Reading a nanobody interface, swap by swap

The surface this nanobody covers is formed by helices and short loops, where leucine and isoleucine side chains lie among lysines, serines and an aspartate. It belongs to a putative transcriptional regulator from Methanoregula. Nothing here is measured: the structures and binding effects are all computed predictions.

The target sequence, possibly one domain of the protein: MREEEIFGRMLQEERKAKNISQEKLAKLAGLDRTFISLIENGKRSPTFSTILKICSSLDIAPSELFSIYEKKDPDYRIRKGGKQ

The starting nanobody: QVQLVESGGGLVQAGASLRLSCAASGSTSGFGRAIVGWYRQAPGKQRELVAAILGIRDITNYADSVKGRFTISRDRAKNMVYLQMNSLKPEDTAVYYCNFLLVLKRGSEESWGQGTQVTVSS

Here is the predicted structure of the unmutated complex.
């Protein structure tokens, strides 16, 4: 799914920028490392609860995380003047 | 730099309780938003996360092996982190380490305590 791929790439970039390994993030968030890998590779959609735990583990507000997502998903951004 | 000193370890029998304390000192301005936690390492094993408090919201996470028996807490005013360990089992025997992780926009700063030994006899 395109949205899952964009979200997963964004999450990977944010995690790496903070020098946090997949294993460390999984432990802090109470998740499997495999599950983090699947999310980052676009193979799983996280639940809302999972997103909140990930945000707390990365010290990022959920609103900020989704602001970053919106900048990376061209189709999510409000279409200026309708269909282009 | 943050310095961490653990205390409260010891030798106890199975079923007993212990309370570990971790005092943070030095550059502690980020303590209230940091991720603080307890890890443990048994002989011949890798260090594993036991419990963590995540950021300003104090979201807690526990290893499955300790859920319902251990409780992590912190006192922001005193820069203290605690681990209440109830119903101790021989498999809880390990060196317990306090950990402080301050996540930045770029990078992170991590500090470890020296460890305190917990030994649970059967």

Of the binder's three recognition loops, CDR1 reaches target L28, S57 and D59, CDR2 meets target L28 and S56, and CDR3 runs along target A17, K18 and I20, also reaching K24, L58 and D59. The binder's framework touches target K24 and K27. This design begins as the current lead, and each mutant is built from the lead and compared with it.

Following R33Y and L54I, how does the binder compare with the current lead? It is predicted to bind far worse. Binder R33 forms a salt bridge with target D59, and binder L54 rests against target L28 and S56. The mutant cannot be placed reliably. Losing the positive charge is a plausible cause, though either swap could be responsible.

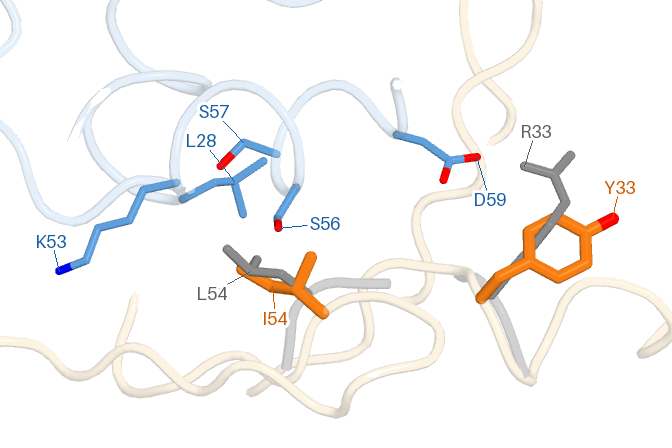
Binder swaps R33Y and L54I are overlaid on the lead's pose near target L28, S56 and D59, with old side chains gray, new ones orange and target residues blue. Throughout, dashed lines are the polar contacts of just the one model drawn; the text counts only contacts that most of the models share.

Do I35L and L104F weaken binding? No, they greatly strengthen it in the prediction, and this mutant becomes the current lead. Binder residue 35 keeps target S57 but leaves L28, while residue 104 trades a backbone hydrogen bond to target K18 for a glancing touch. Elsewhere, binder N99 gains a hydrogen bond to target K24, binder L101 settles against target I20, and binder V103 leaves target L58. The pair may seat CDR3 better.

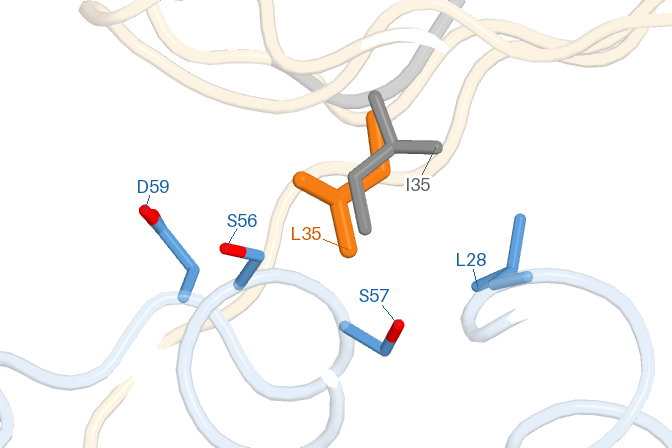
Binder swap I35L appears beside target L28, S56, S57 and D59.

Could A52Q and G107Q weaken the interaction? Yes, they are expected to weaken it severely. Binder A52 only grazes target L28, while binder G107 hydrogen-bonds to target A17, backbone to backbone. No dependable arrangement emerges for the mutant, perhaps because glutamine is too large for one or both sites.

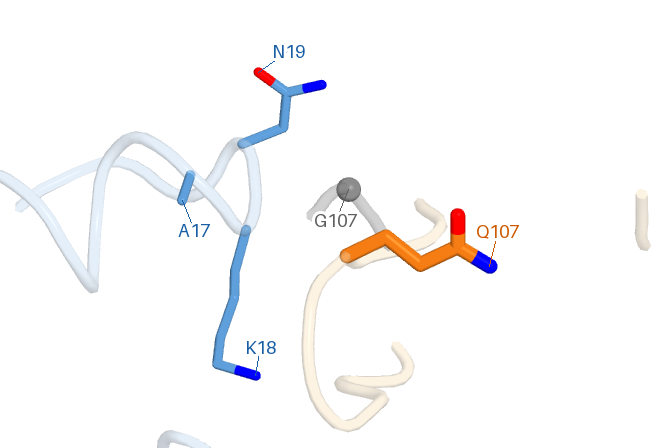
Binder swap G107Q is shown with target A17, K18 and N19.

Would replacing the current lead with the R33Y and G107A mutant improve our hit? No, it is a large predicted setback, with no clear binding position. Tyrosine cannot keep the salt bridge to target D59, and even alanine might disturb the close backbone approach to target A17.

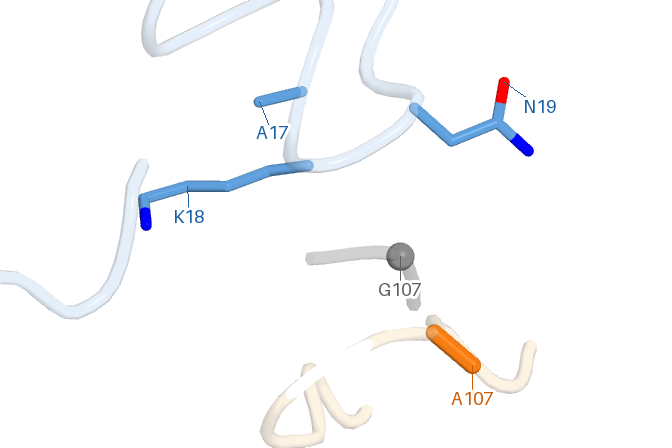
Binder swap G107A is overlaid on the lead's pose beside target A17, K18 and N19.

Is binding impaired by L101F and K105R? Yes, modelled binding is badly impaired. In the lead, binder L101 lies against target I20, and the backbone of binder K105 hydrogen-bonds to target K18. Both swaps keep their chemical character while adding bulk, but the mutant's placement is too uncertain to show whether crowding is the trouble.

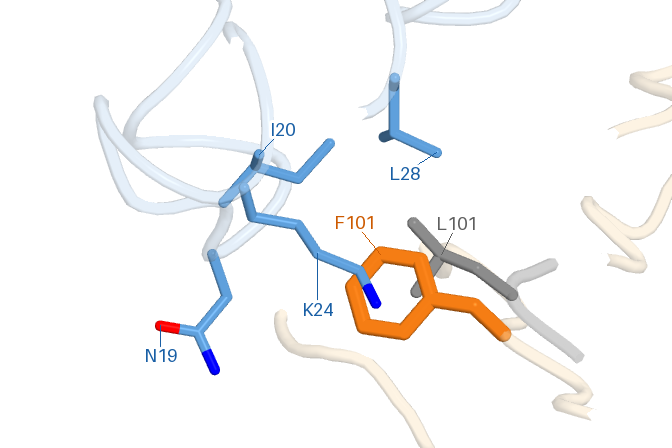
Binder swap L101F appears among target N19, I20, K24 and L28.

What is the predicted consequence of G30L and L35I for binding? Decline. Binder residue 30 makes no lasting contact before or after. Restoring binder I35 brings back its contact with target L28 and that of binder V103 with target L58, while binder N99 and L101 lose target K24 and I20. This reversal suggests that leucine at 35 helps seat CDR3, although G30L may also affect CDR1.

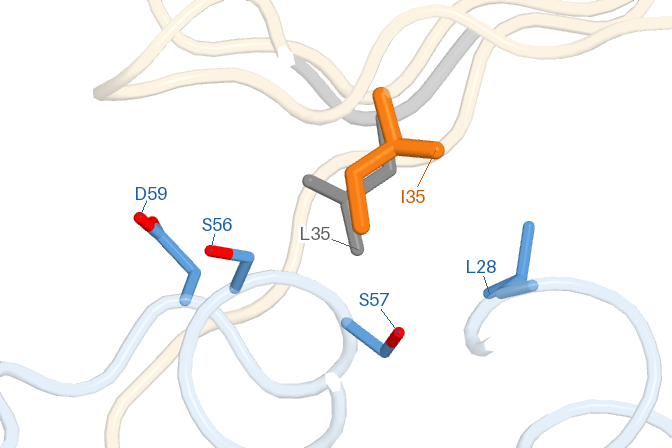
Binder swap L35I is shown with target L28, S56, S57 and D59.

With L35R and S108E, how does the binder measure up to the current lead? Its computed binding is much worse, and its position is unresolved. Binder L35 sits against target S57, and binder S108 hydrogen-bonds to the backbone of target K18. Arginine may fit the first site poorly, and glutamate lacks serine's donor hydroxyl for the second.

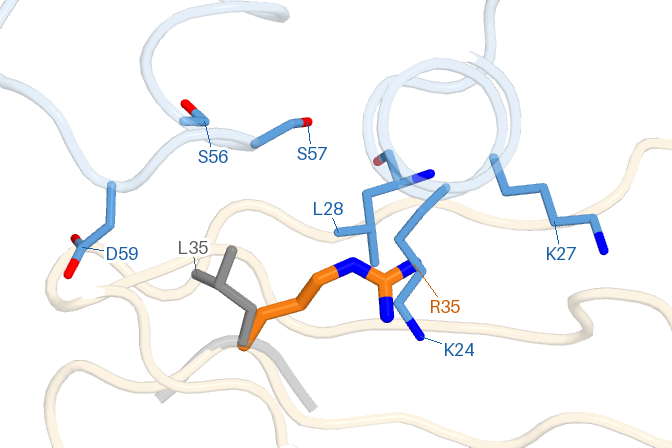
Binder swap L35R is overlaid on the lead's pose near target L28, S56, S57 and D59.

Do L35V and L54I weaken binding? Yes, predicted binding falls sharply. Binder V35 touches target L28 instead of S57, binder I54 keeps target L28 and S56, and binder L101 loses target I20. Both new side chains branch next to the backbone, which may alter the fit, but these modest contact changes do not fully explain so large a drop.

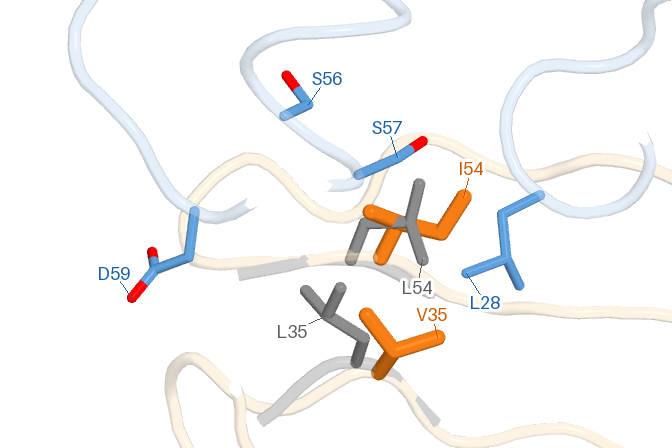
Binder swaps L35V and L54I appear with target L28, S56, S57 and D59.

Could L35I and F104T weaken the interaction? Yes, a large loss is predicted, with no trustworthy docking arrangement. Binder residue 35, beside target S57, returns to isoleucine, and residue 104 loses its ring. Binder F104 only brushes target K18, so any contribution it makes may come through the shape of CDR3.

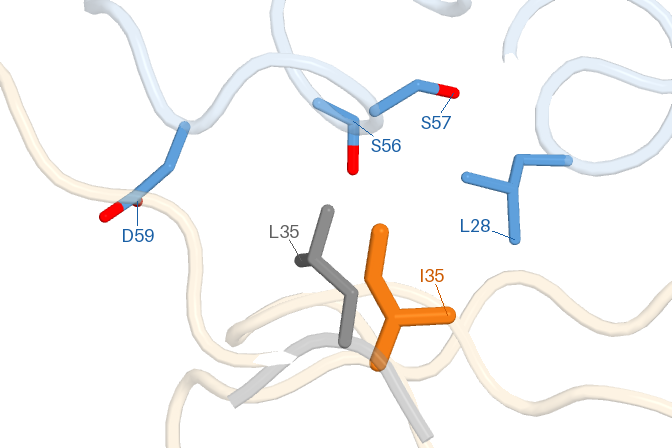
Binder swap L35I is drawn beside target L28, S56, S57 and D59.

Would adopting L35D and N61M improve on the current lead? No, this is a major computed setback, and the complex is poorly defined. Aspartate at 35 may be repelled by nearby target D59, while methionine cannot reproduce the hydrogen bond from binder N61 to the backbone of target L28.

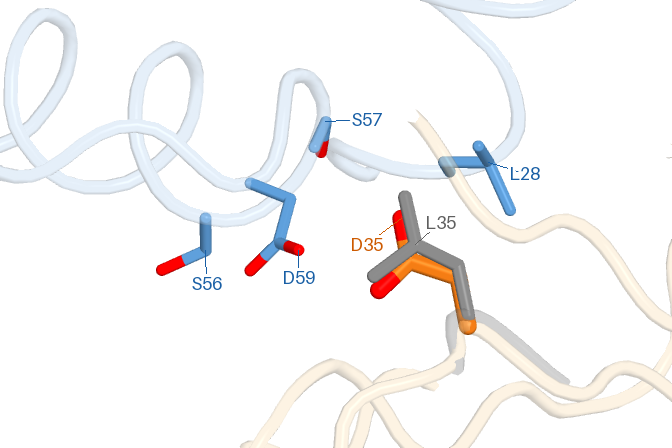
Binder swap L35D is overlaid on the lead's pose near target L28, S56, S57 and D59.

Is binding impaired by G107Q and S108I? Yes, heavily so in the prediction, which finds no convincing placement. Binder G107 and S108 hold the backbone of target A17 and K18. Adding bulk and removing the hydroxyl probably spoils that close fit.

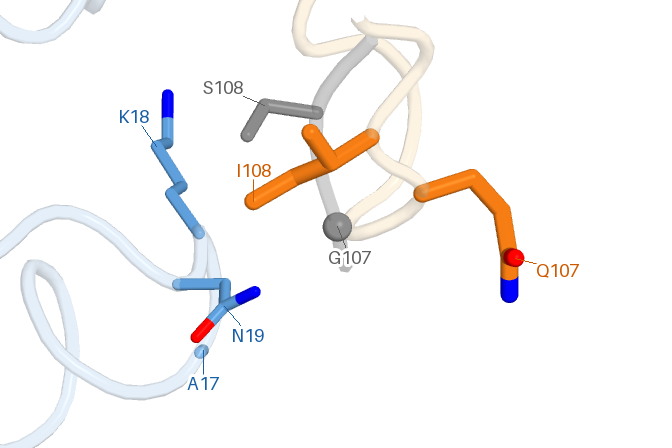
Binder swaps G107Q and S108I appear with target A17, K18 and N19.

What word describes the expected effect of L35I and L101F on binding? Decline, and a steep one. Binder I35 touches target L28 as well as S57, and binder F101 spreads beyond target I20 to K24 and L28. Yet binder N99 loses its hydrogen bond to target K24, as it does in the G30L and L35I mutant. Touching more residues need not mean fitting better.

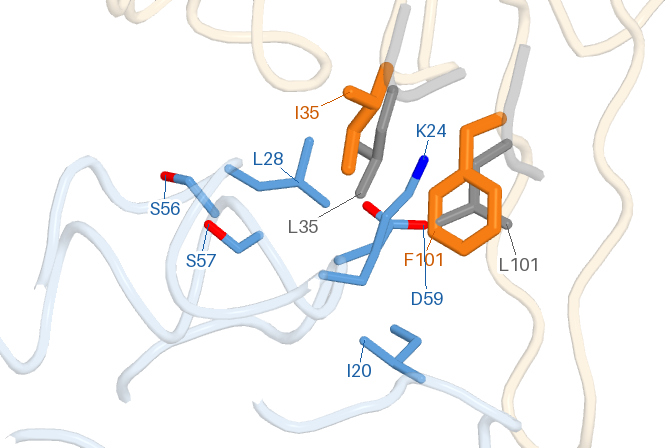
Binder swaps L35I and L101F are shown among target I20, K24, L28 and S57.

Following L35K and N61H, how does the binder compare with the current lead? It is predicted to bind far worse. Binder K35 keeps target S57 and hydrogen-bonds to the backbone of target S56, and the backbone of binder R47 bonds to target K27. However, binder H61 merely skims target K27, L28 and G30, giving up asparagine's hydrogen bond, while binder L54 and L101 lose target S56 and I20. The new bonds apparently cannot offset a poorer fit.

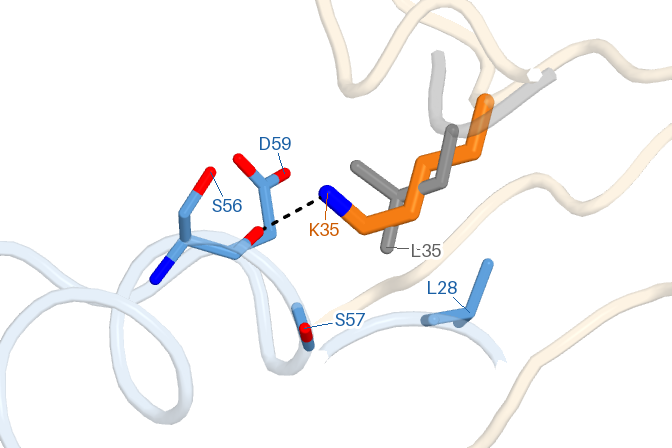
Binder swap L35K appears beside target L28, S56, S57 and D59.

Do L54I and E110M weaken binding? Yes, greatly, according to a prediction that leaves the binder's position in doubt. L54I reshapes a side chain lying against target L28 and S56, and E110M removes the charge that pairs with target K24. Either could account for the loss.

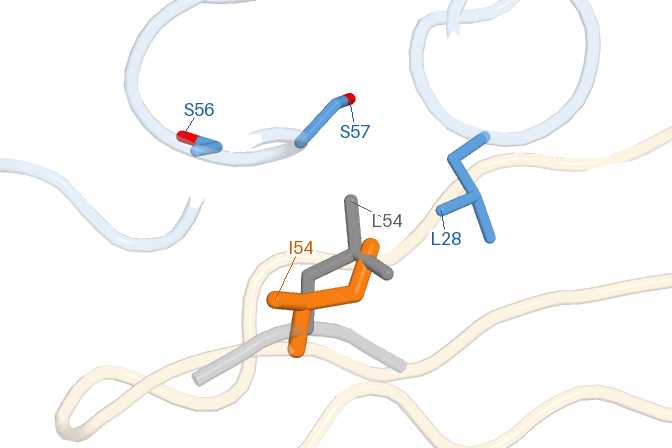
Binder swap L54I is overlaid on the lead's pose beside target L28, S56 and S57.

Could L54M and N61Q weaken the interaction? Unlikely; they are predicted to strengthen it, and this mutant becomes the current lead. Binder M54 keeps target L28 but releases S56. Binder Q61 hydrogen-bonds to the backbone of target A29 instead of L28 and rests against target G30. The backbone of binder R47 gains a bond to target K27, while binder L101 leaves target I20. Glutamine's longer reach and methionine's flexibility may suit this edge of the site, though their effects cannot be separated.

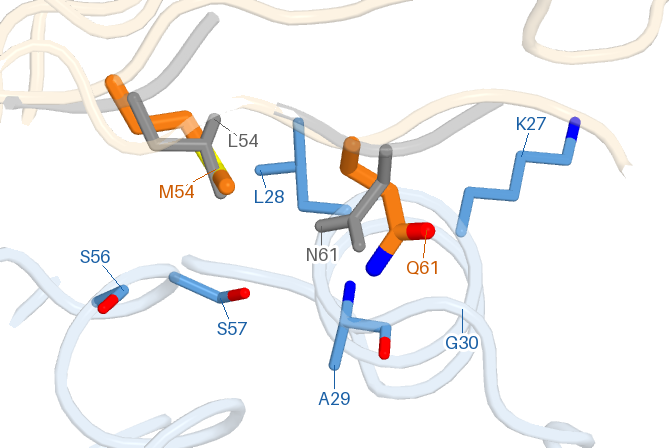
Binder swaps L54M and N61Q appear with target K27, L28, A29, G30 and S56.

Would trading the current lead for the N99E and K105I mutant improve our hit? No, it is a large predicted setback. Binder N99 hydrogen-bonds to target K24, and binder K105 now only lightly touches target A17, K18 and E64. Glutamate near a lysine sounds attractive, but it may be too long or sit uneasily with binder E110, which already pairs with that lysine. With no reliable mutant complex, the cause stays open.

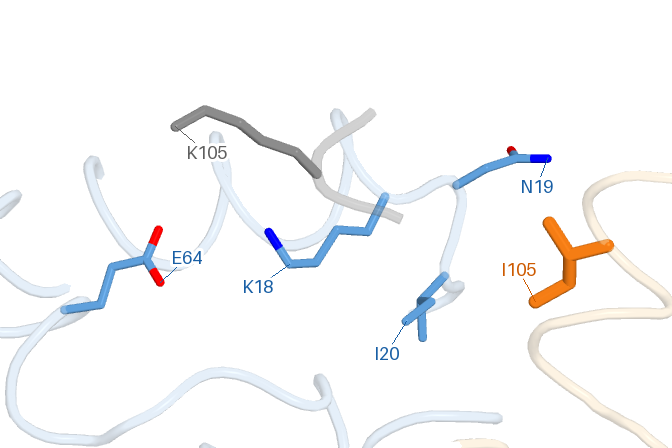
Binder swap K105I is overlaid on the lead's pose near target K18, N19, I20 and E64.

The best design overall carries I35L, L54M, N61Q and L104F. Its interface is modelled with confidence, and it is predicted to bind far better than the starting nanobody.

Its sequence: QVQLVESGGGLVQAGASLRLSCAASGSTSGFGRALVGWYRQAPGKQRELVAAIMGIRDITQYADSVKGRFTISRDRAKNMVYLQMNSLKPEDTAVYYCNFLLVFKRGSEESWGQGTQVTVSS

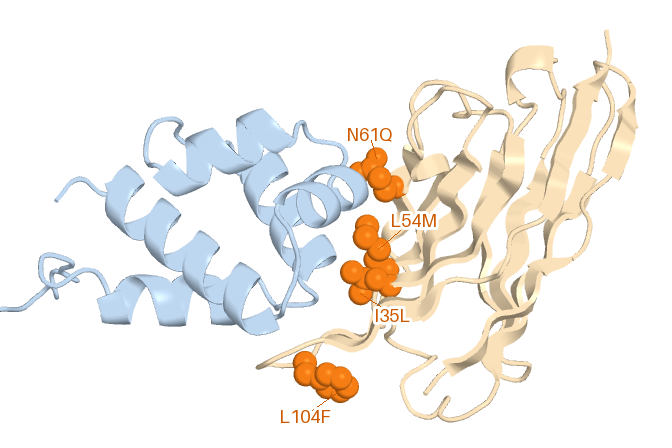
The whole final complex shows the target in pale blue and the binder in pale orange, with side chains that differ from the start as orange spheres.

The predictions favor a binder that covers target L28 and S57 with nonpolar side chains, here methionine at 54 and leucine at 35. Binder L49 and I59 extend this cover to target K27 and S56, and binder V103 lies against target K18, I20 and D59. Phenylalanine at 104 accompanies the largest gain, though its own role is unclear.

They also favor partners for the target's charges and exposed backbone. Binder R33 pairs with target D59, while binder Y39, N99 and E110 converge on target K24. Glycine at 107, serine at 108 and an amide at 61 supply hydrogen bonds to the target's main chain.

They disfavor charged residues at binder position 35, branching next to the backbone at 35 or 54, added bulk at 101, 107 or 108, and removal of either salt bridge. Because every mutant carries two swaps, these preferences are inferred from pairs, and they suggest that fit matters more than extra contact.